Changes to a minibinder against myoglobin

Target, myoglobin: MGLSDGEWQLVLNAWGKVETDVAGHGQEVLIRLFTGHPETLEKFDKFKHLKTEAEMKASEDLKKHGNTVLTALGGILKKKGHHEAEVKHLAESHANKHKIPVKYLEFISDAIIHVLHDKHPSDFGADAQAAMSKALELFRNEMAAQYKVLGFHG

Starting binder: NEERRREKRRLIRINRELIREIRRIAGEDDREVIRVLRLIREEVDDIDEEGGDGGFEMLMLLLELLLLLRRAVRIERRERRRRRRRRRRRRDDQ

Here is the predicted structure of the unmutated complex.
Amino acid sequence: MGLSDGEWQLVLNAWGKVETDVAGHGQEVLIRLFTGHPETLEKFDKFKHLKTEAEMKASEDLKKHGNTVLTALGGILKKKGHHEAEVKHLAESHANKHKIPVKYLEFISDAIIHVLHDKHPSDFGADAQAAMSKALELFRNEMAAQYKVLGFHG
Amino acid sequence: NEERRREKRRLIRINRELIREIRRIAGEDDREVIRVLRLIREEVDDIDEEGGDGGFEMLMLLLELLLLLRRAVRIERRERRRRRRRRRRRRDDQ
Repeated sequence: MGLSDGEWQLVLNAWGKVETDVAGHGQEVLIRLFTGHPETLEKFDKFKHLKTEAEMKASEDLKKHGNTVLTALGGILKKKGHHEAEVKHLAESHANKHKIPVKYLEFISDAIIHVLHDKHPSDFGADAQAAMSKALELFRNEMAAQYKVLGFHG
Repeated sequence: NEERRREKRRLIRINRELIREIRRIAGEDDREVIRVLRLIREEVDDIDEEGGDGGFEMLMLLLELLLLLRRAVRIERRERRRRRRRRRRRRDDQ
């Protein structure tokens, strides 16, 4: 359910690779999101005019947004490294019951795993991938629970 | 779409309120949280300045990040208080 101390170390080590170039990793994450899920691109007014991957790579707004997303996730991961256990069961229950807005974070999570694998193929092994997947899934579950508390049921 | 514009304005307000709440909880010493909040605030402000009904999905994603961050900051604050209590007890016992 939650992550062990060893699993958190794998996550934080892998995130250290992202931190070598947060904006570059973020750019690739968003490009993978938009090319793999074109319907998501159409919903982002700033990006929906981008017709090709080449245009996406040239977009400073896209790179800026990718930097914001990954910098925020990094800040969250670093705080979760030793504090995780108390909330894991509650978040999983609420996410399963109220799955309404987690889809983009799910797609972004998958993109992060793929970008890490593509950019760090010798350094991102199966154990690190599994640990990162667990951490990102736990965050999605926690977000759904907090949406309920704030009354967002969109 | 008028309904979408009303929801956008509500999302902007909620994002801004959450940024202020997280800053208050994290304090001025948490440089990484302050940086994250600054980045998110800039994107929220850009969307607000552009006007219209655009940027709704971006505001939803930013809100998701803020909710995750708030939870993480709350947990860390609770752990810091627990650690300080243990360190003070050790000092008092010596």

All structures and binding outcomes described here were computational predictions, and none was measured.

1. The first mutant combined p.Leu65Lys and p.Arg71Gln in the binder's third helix. Leu65 had packed against target Val69, Ala72 and Leu73, while Arg71 only grazed myoglobin. The pair was predicted to weaken binding greatly, and no reliable bound structure emerged. Burying a charge in a nonpolar patch was a plausible cause, although the changes were not separated.

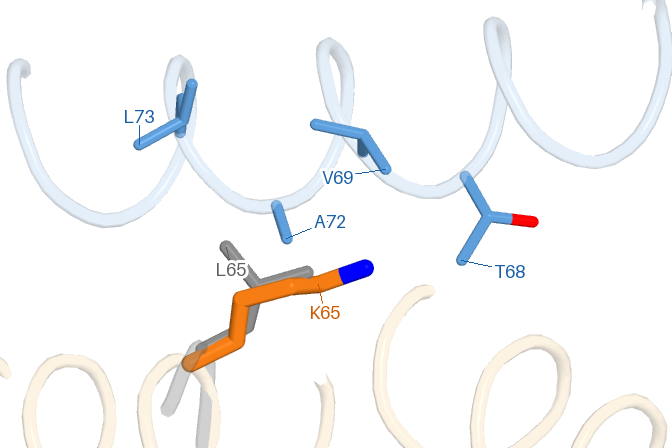
Binder p.Leu65Lys, overlaid on the earlier pose near Val69, Ala72 and Leu73, with the old side chain gray, the new one orange and target residues blue. Dashes in these pictures mark polar contacts in a single prediction; the description keeps to bonds found in a majority of the models.

2. In the second helix, p.Val36Ser replaced a valine resting on target Thr71 and Ala72. This change was expected to reduce affinity. Serine reached only Ala72, suggesting that a smaller, polar side chain covered this surface less well.

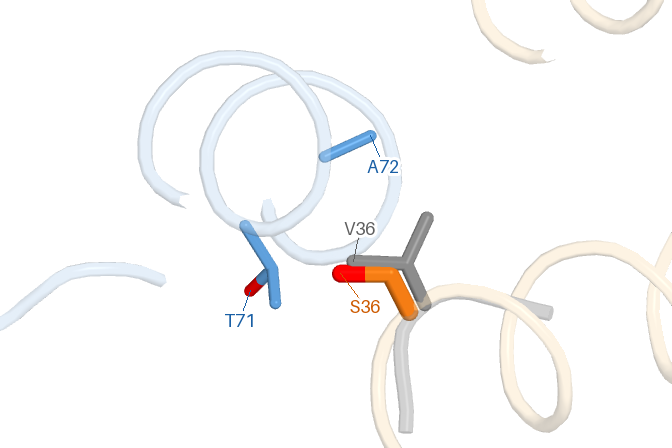
Binder p.Val36Ser beside target Thr71 and Ala72.

3. Nearby, p.Val33Gln altered a residue that merely brushed target Lys79. The prediction was weaker binding. Glutamine was equally peripheral, so its own contacts offered no explanation, although packing was lost elsewhere, including binder Leu39 against target Thr68.

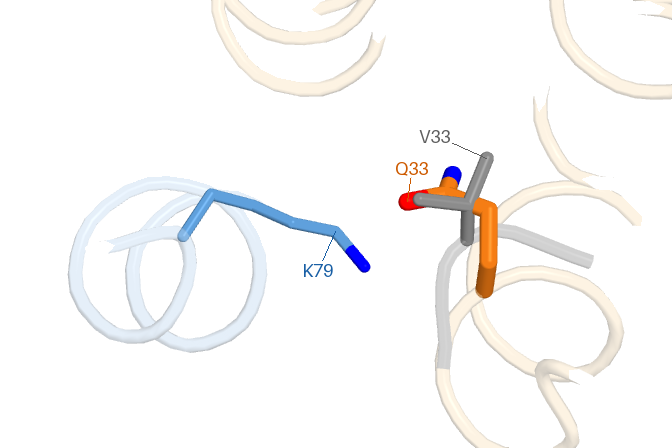
Binder p.Val33Gln near target Lys79.

4. The change p.Leu65His stood alone, replacing the leucine that lay against target Val69, Ala72 and Leu73. It was expected to hurt binding severely, and the complex could not be modelled with confidence. A rigid, polar ring probably suited this patch poorly compared with leucine's hydrocarbon branch.

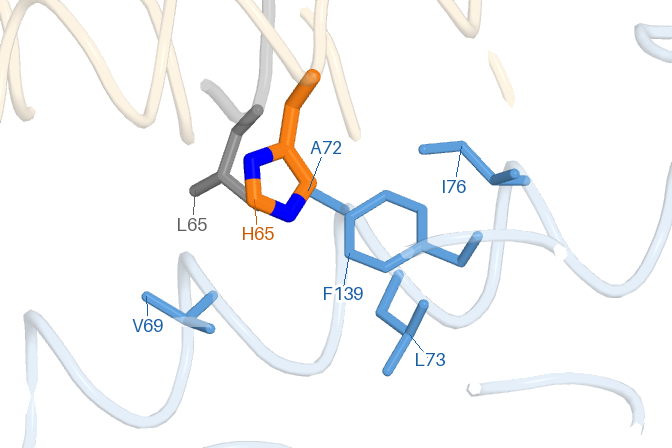
Binder p.Leu65His with target Val69, Ala72, Leu73, Ile76 and Phe139.

5. One helical turn along, p.Leu68Asp replaced a leucine nestled among target Ile76, Phe139, Glu142 and Met143. Predicted affinity fell sharply. Aspartate still touched the hydrophobic residues but brought its negative charge close to Glu142. It likely paid both for shedding water and for that repulsion.

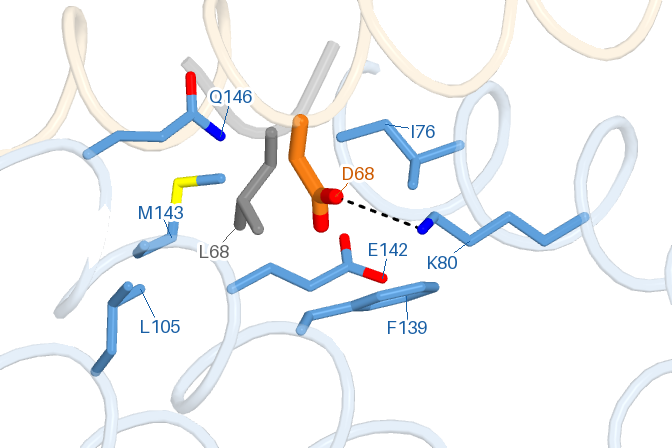
Binder p.Leu68Asp among target Ile76, Phe139, Glu142 and Met143.

6. This mutant paired p.Glu43Ile with p.Leu65Arg. Glu43, in the second helix, had packed against and hydrogen-bonded to target His65 and Thr68, while binder Leu65 covered the nonpolar patch around target Val69. Together they were predicted to weaken binding drastically, leaving no trustworthy pose. Isoleucine cannot make those side-chain hydrogen bonds, but arginine might have sufficed, since every polar replacement of Leu65 had accompanied a similar result.

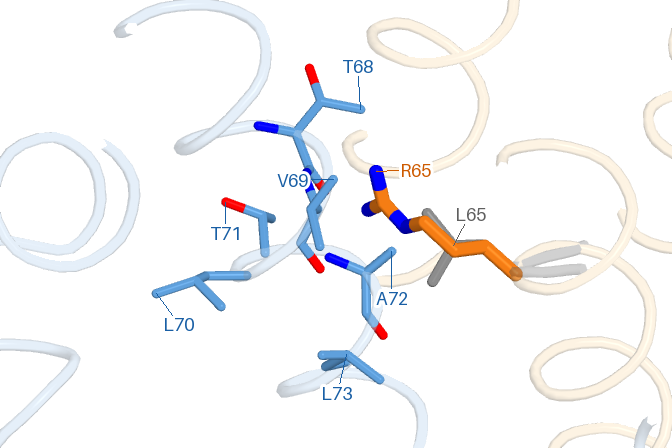
Binder p.Leu65Arg, overlaid on the earlier pose near target Val69, Ala72 and Leu73.

7. In the loop before the third helix, p.Gly55Asn replaced a glycine whose backbone hydrogen-bonded to target Asp45. The change was predicted to strengthen binding, and this mutant became the working design. Asparagine kept that bond and added one to the backbone of target Lys46, probably tying the two loops together more firmly.

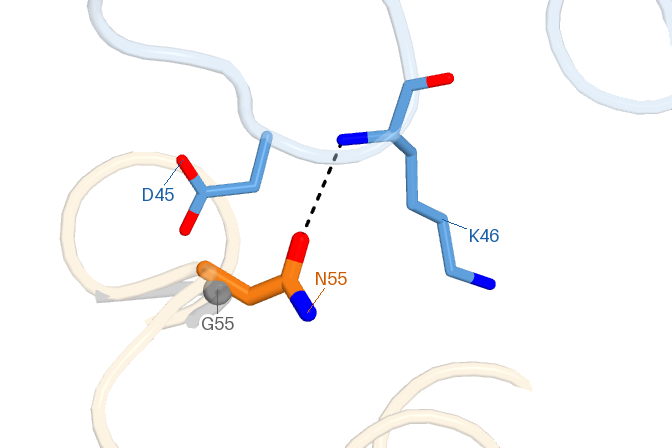
Binder p.Gly55Asn beside target Asp45 and Lys46.

8. Far along the third helix, p.Arg83Glu reversed the charge of a residue with no consistent target contact. It was expected to enhance affinity and was carried forward. Glutamate formed a salt bridge with target Lys80, suggesting that an acid complemented this lysine-rich edge better than arginine did.

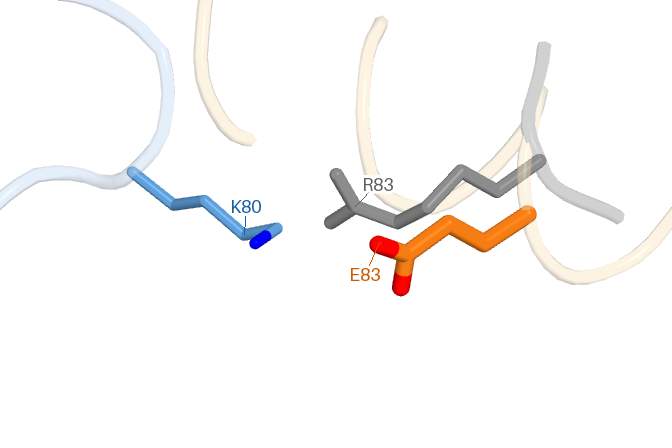
Binder p.Arg83Glu near target Lys80.

9. Next, p.Arg71Gln appeared by itself. In the working design, Arg71 now packed against target Glu142 and formed a salt bridge with it. The substitution was expected to hurt binding and was dropped. Neutral glutamine only skimmed target Lys80, Glu142 and Gln146, so the missing charge pair was the likely cost.

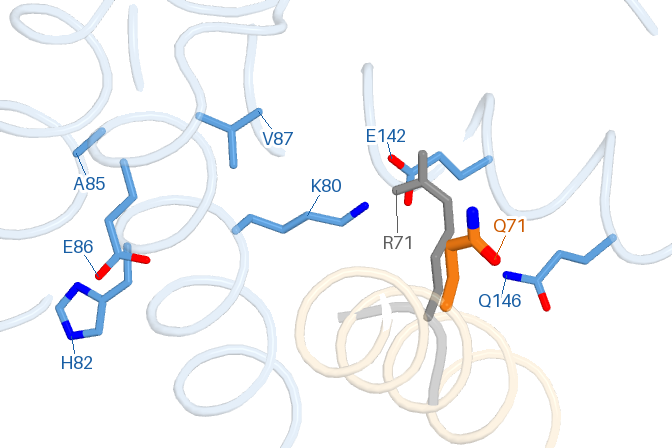
Binder p.Arg71Gln with target Lys80, Glu142 and Gln146.

10. Back in the second helix, p.Asp46Arg replaced the salt-bridge partner of target Lys64. A large loss of affinity was predicted. Arginine sat near target Lys46 and Lys64, apparently exchanging attraction for repulsion between positive charges.

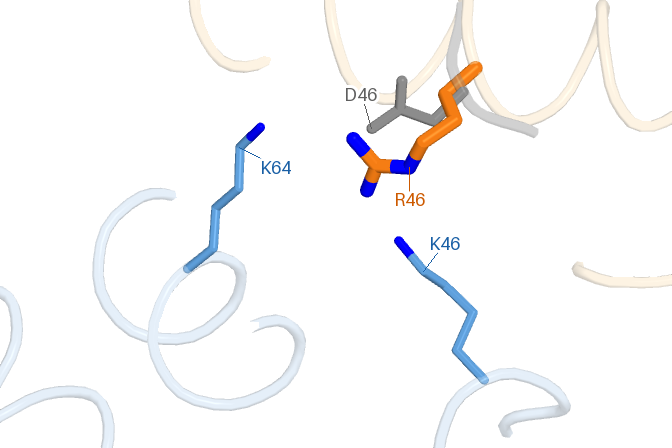
Binder p.Asp46Arg near target Lys46 and Lys64.

11. Early in the third helix, p.Leu61Phe came with p.Leu63Gln. Leu61 had touched target Tyr104, and Leu63 had lain against Leu150 and Phe152. The combination was predicted to strengthen binding, and both changes entered the working design. Phenylalanine reached target His65, Val69, Pro101, Tyr104, Leu105, Ile108 and Met143, whereas glutamine retained only Leu150, and binder Leu65 lost its packing against target Val69 and Ala72. Fuller occupation of a largely hydrophobic pocket was an attractive explanation, but neither change was isolated.

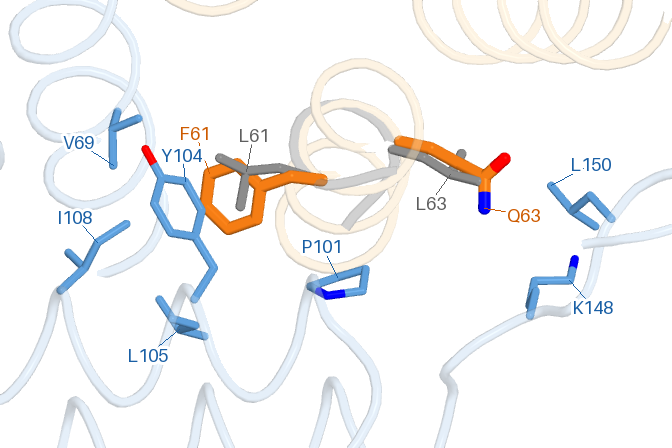
Binder p.Leu61Phe and p.Leu63Gln with target Val69, Pro101, Tyr104, Leu105, Ile108 and Leu150.

12. On the same helix, p.Glu64Met replaced a glutamate that packed against target Pro101, Met143 and Tyr147 and hydrogen-bonded to the Lys148 backbone. Predicted binding was essentially unchanged, so Glu64 stayed. Methionine touched target Pro101, Leu105 and Met143, and its nonpolar packing may have offset the lost hydrogen bond.

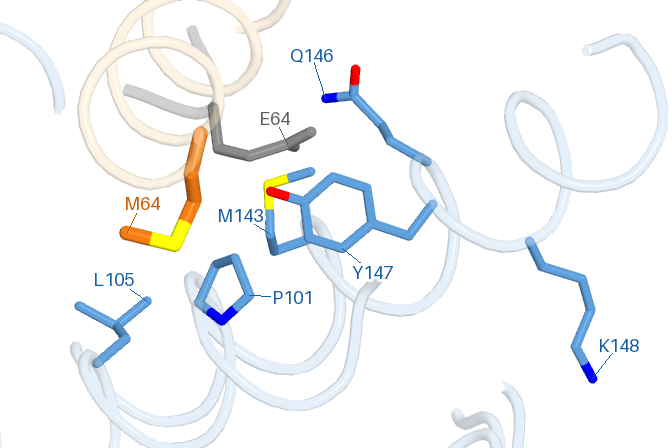
Binder p.Glu64Met among target Pro101, Leu105, Met143, Tyr147 and Lys148.

13. The changes p.Phe61Leu and p.Arg71Pro came together. Phe61 had filled the target pocket around Leu105 and Ile108, and Arg71 had paired with target Glu142. This mutant was expected to reduce affinity and was set aside. Leucine touched only Ile108, while proline lost the salt bridge and could have strained the helix. Either change might have been responsible.

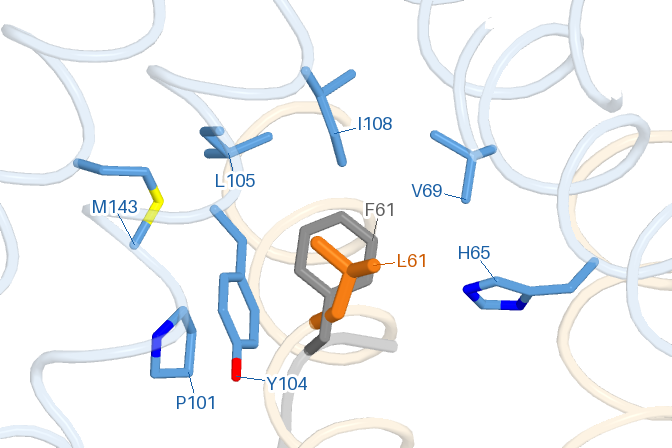
Binder p.Phe61Leu with target His65, Val69, Tyr104, Leu105 and Ile108.

14. Another mutant joined p.Val36Leu with p.Glu64Val. Val36 had rested on target Thr71 and Ala72, while Glu64 lay against Pro101, Met143 and Tyr147 and bonded to the Lys148 backbone. The pair was expected to hurt binding badly. Leu36 kept the same partners, and Val64 touched target Met143, Gln146 and Tyr147 but lost Pro101 and the hydrogen bond. Since methionine had been tolerated without that bond, valine's short, branched shape or crowding by Leu36 seemed likelier causes, though neither was established.

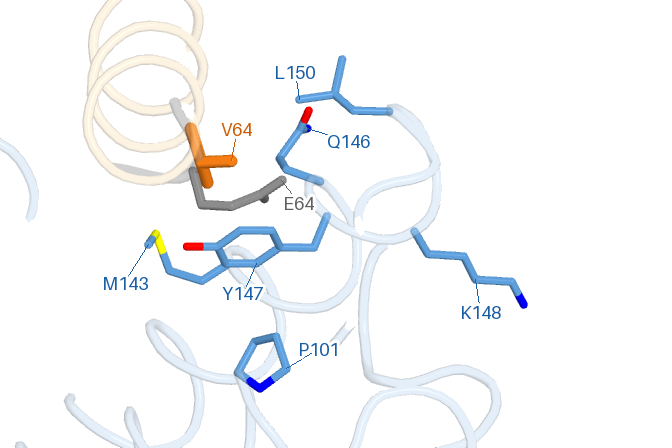
Binder p.Glu64Val with target Pro101, Met143, Gln146, Tyr147 and Lys148.

15. Later in the third helix, p.Glu79Arg reversed a charge that scarcely touched target Gly81. It was expected neither to help nor to hurt appreciably, and Glu79 remained. Arginine only brushed target Lys80, probably too loosely for its charge to matter.

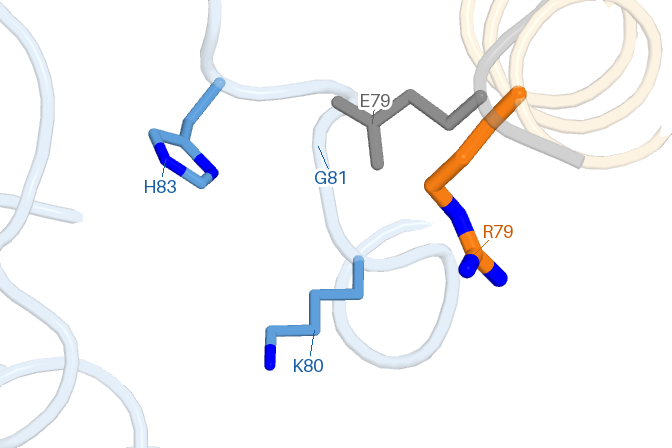
Binder p.Glu79Arg near target Lys80, Gly81 and His83.

16. In the second helix, p.Glu50Tyr replaced a glutamate that by then only grazed target Lys46. Predicted affinity stayed about level, and the change was not kept. Tyrosine made only glancing contact with target Asp45, so its ring apparently found little to pack against.

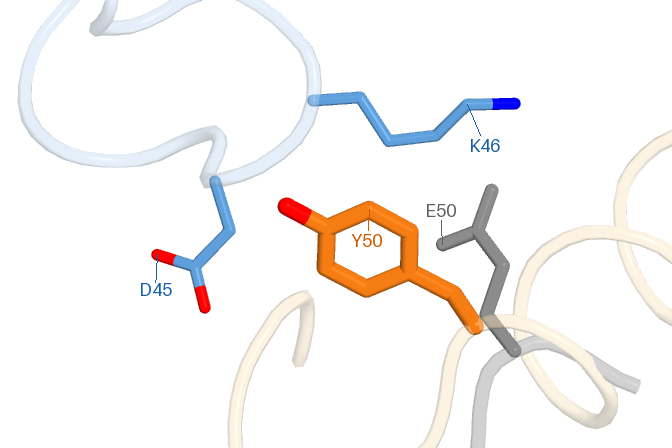
Binder p.Glu50Tyr near target Asp45 and Lys46.

The best design overall was mutant 11, carrying p.Gly55Asn, p.Leu61Phe, p.Leu63Gln and p.Arg83Glu. Its interface was modelled with confidence, and it was predicted to bind far more strongly than the starting design.

Final binder: NEERRREKRRLIRINRELIREIRRIAGEDDREVIRVLRLIREEVDDIDEEGGDGNFEMLMFLQELLLLLRRAVRIERRERRRERRRRRRRRDDQ

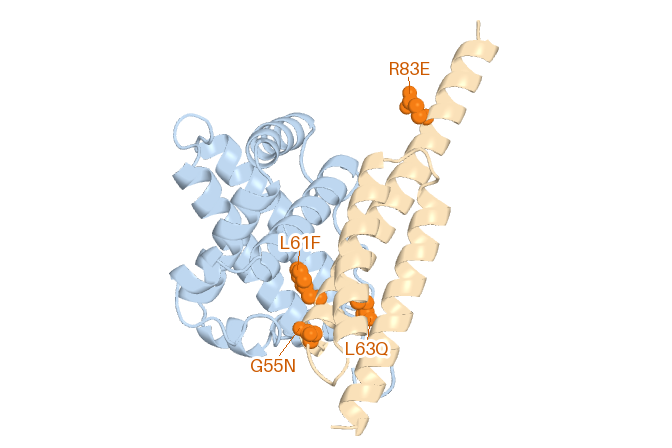
The final complex, with myoglobin pale blue, the binder pale orange and side chains that differ from the start as orange spheres.

The predictions favored a hydrophobic core on the binder's third helix: leucine at 68, leucine at 65 despite its reduced packing in the final model, and phenylalanine at 61, adopted together with Gln63. A long side chain, glutamate or methionine, suited position 64, and valine was preferable to serine at 36.

Around that core, they favored complementary polar groups: binder Asp46 facing target Lys64, Arg71 facing target Glu142, and Asn55 bonding to the target's Asp45–Lys46 loop. Binder Glu83 was also favored, although its bridge to target Lys80 did not persist in the final model. Binder Glu43 retained its hydrogen bonds to target His65 and Thr68, but was never changed alone. Binder positions 50 and 79 tolerated the replacements tried. The predictions argued against polar or charged residues at binder positions 65 and 68, a positive charge at 46, glutamine at 33 or 71, and Leu36 combined with Val64.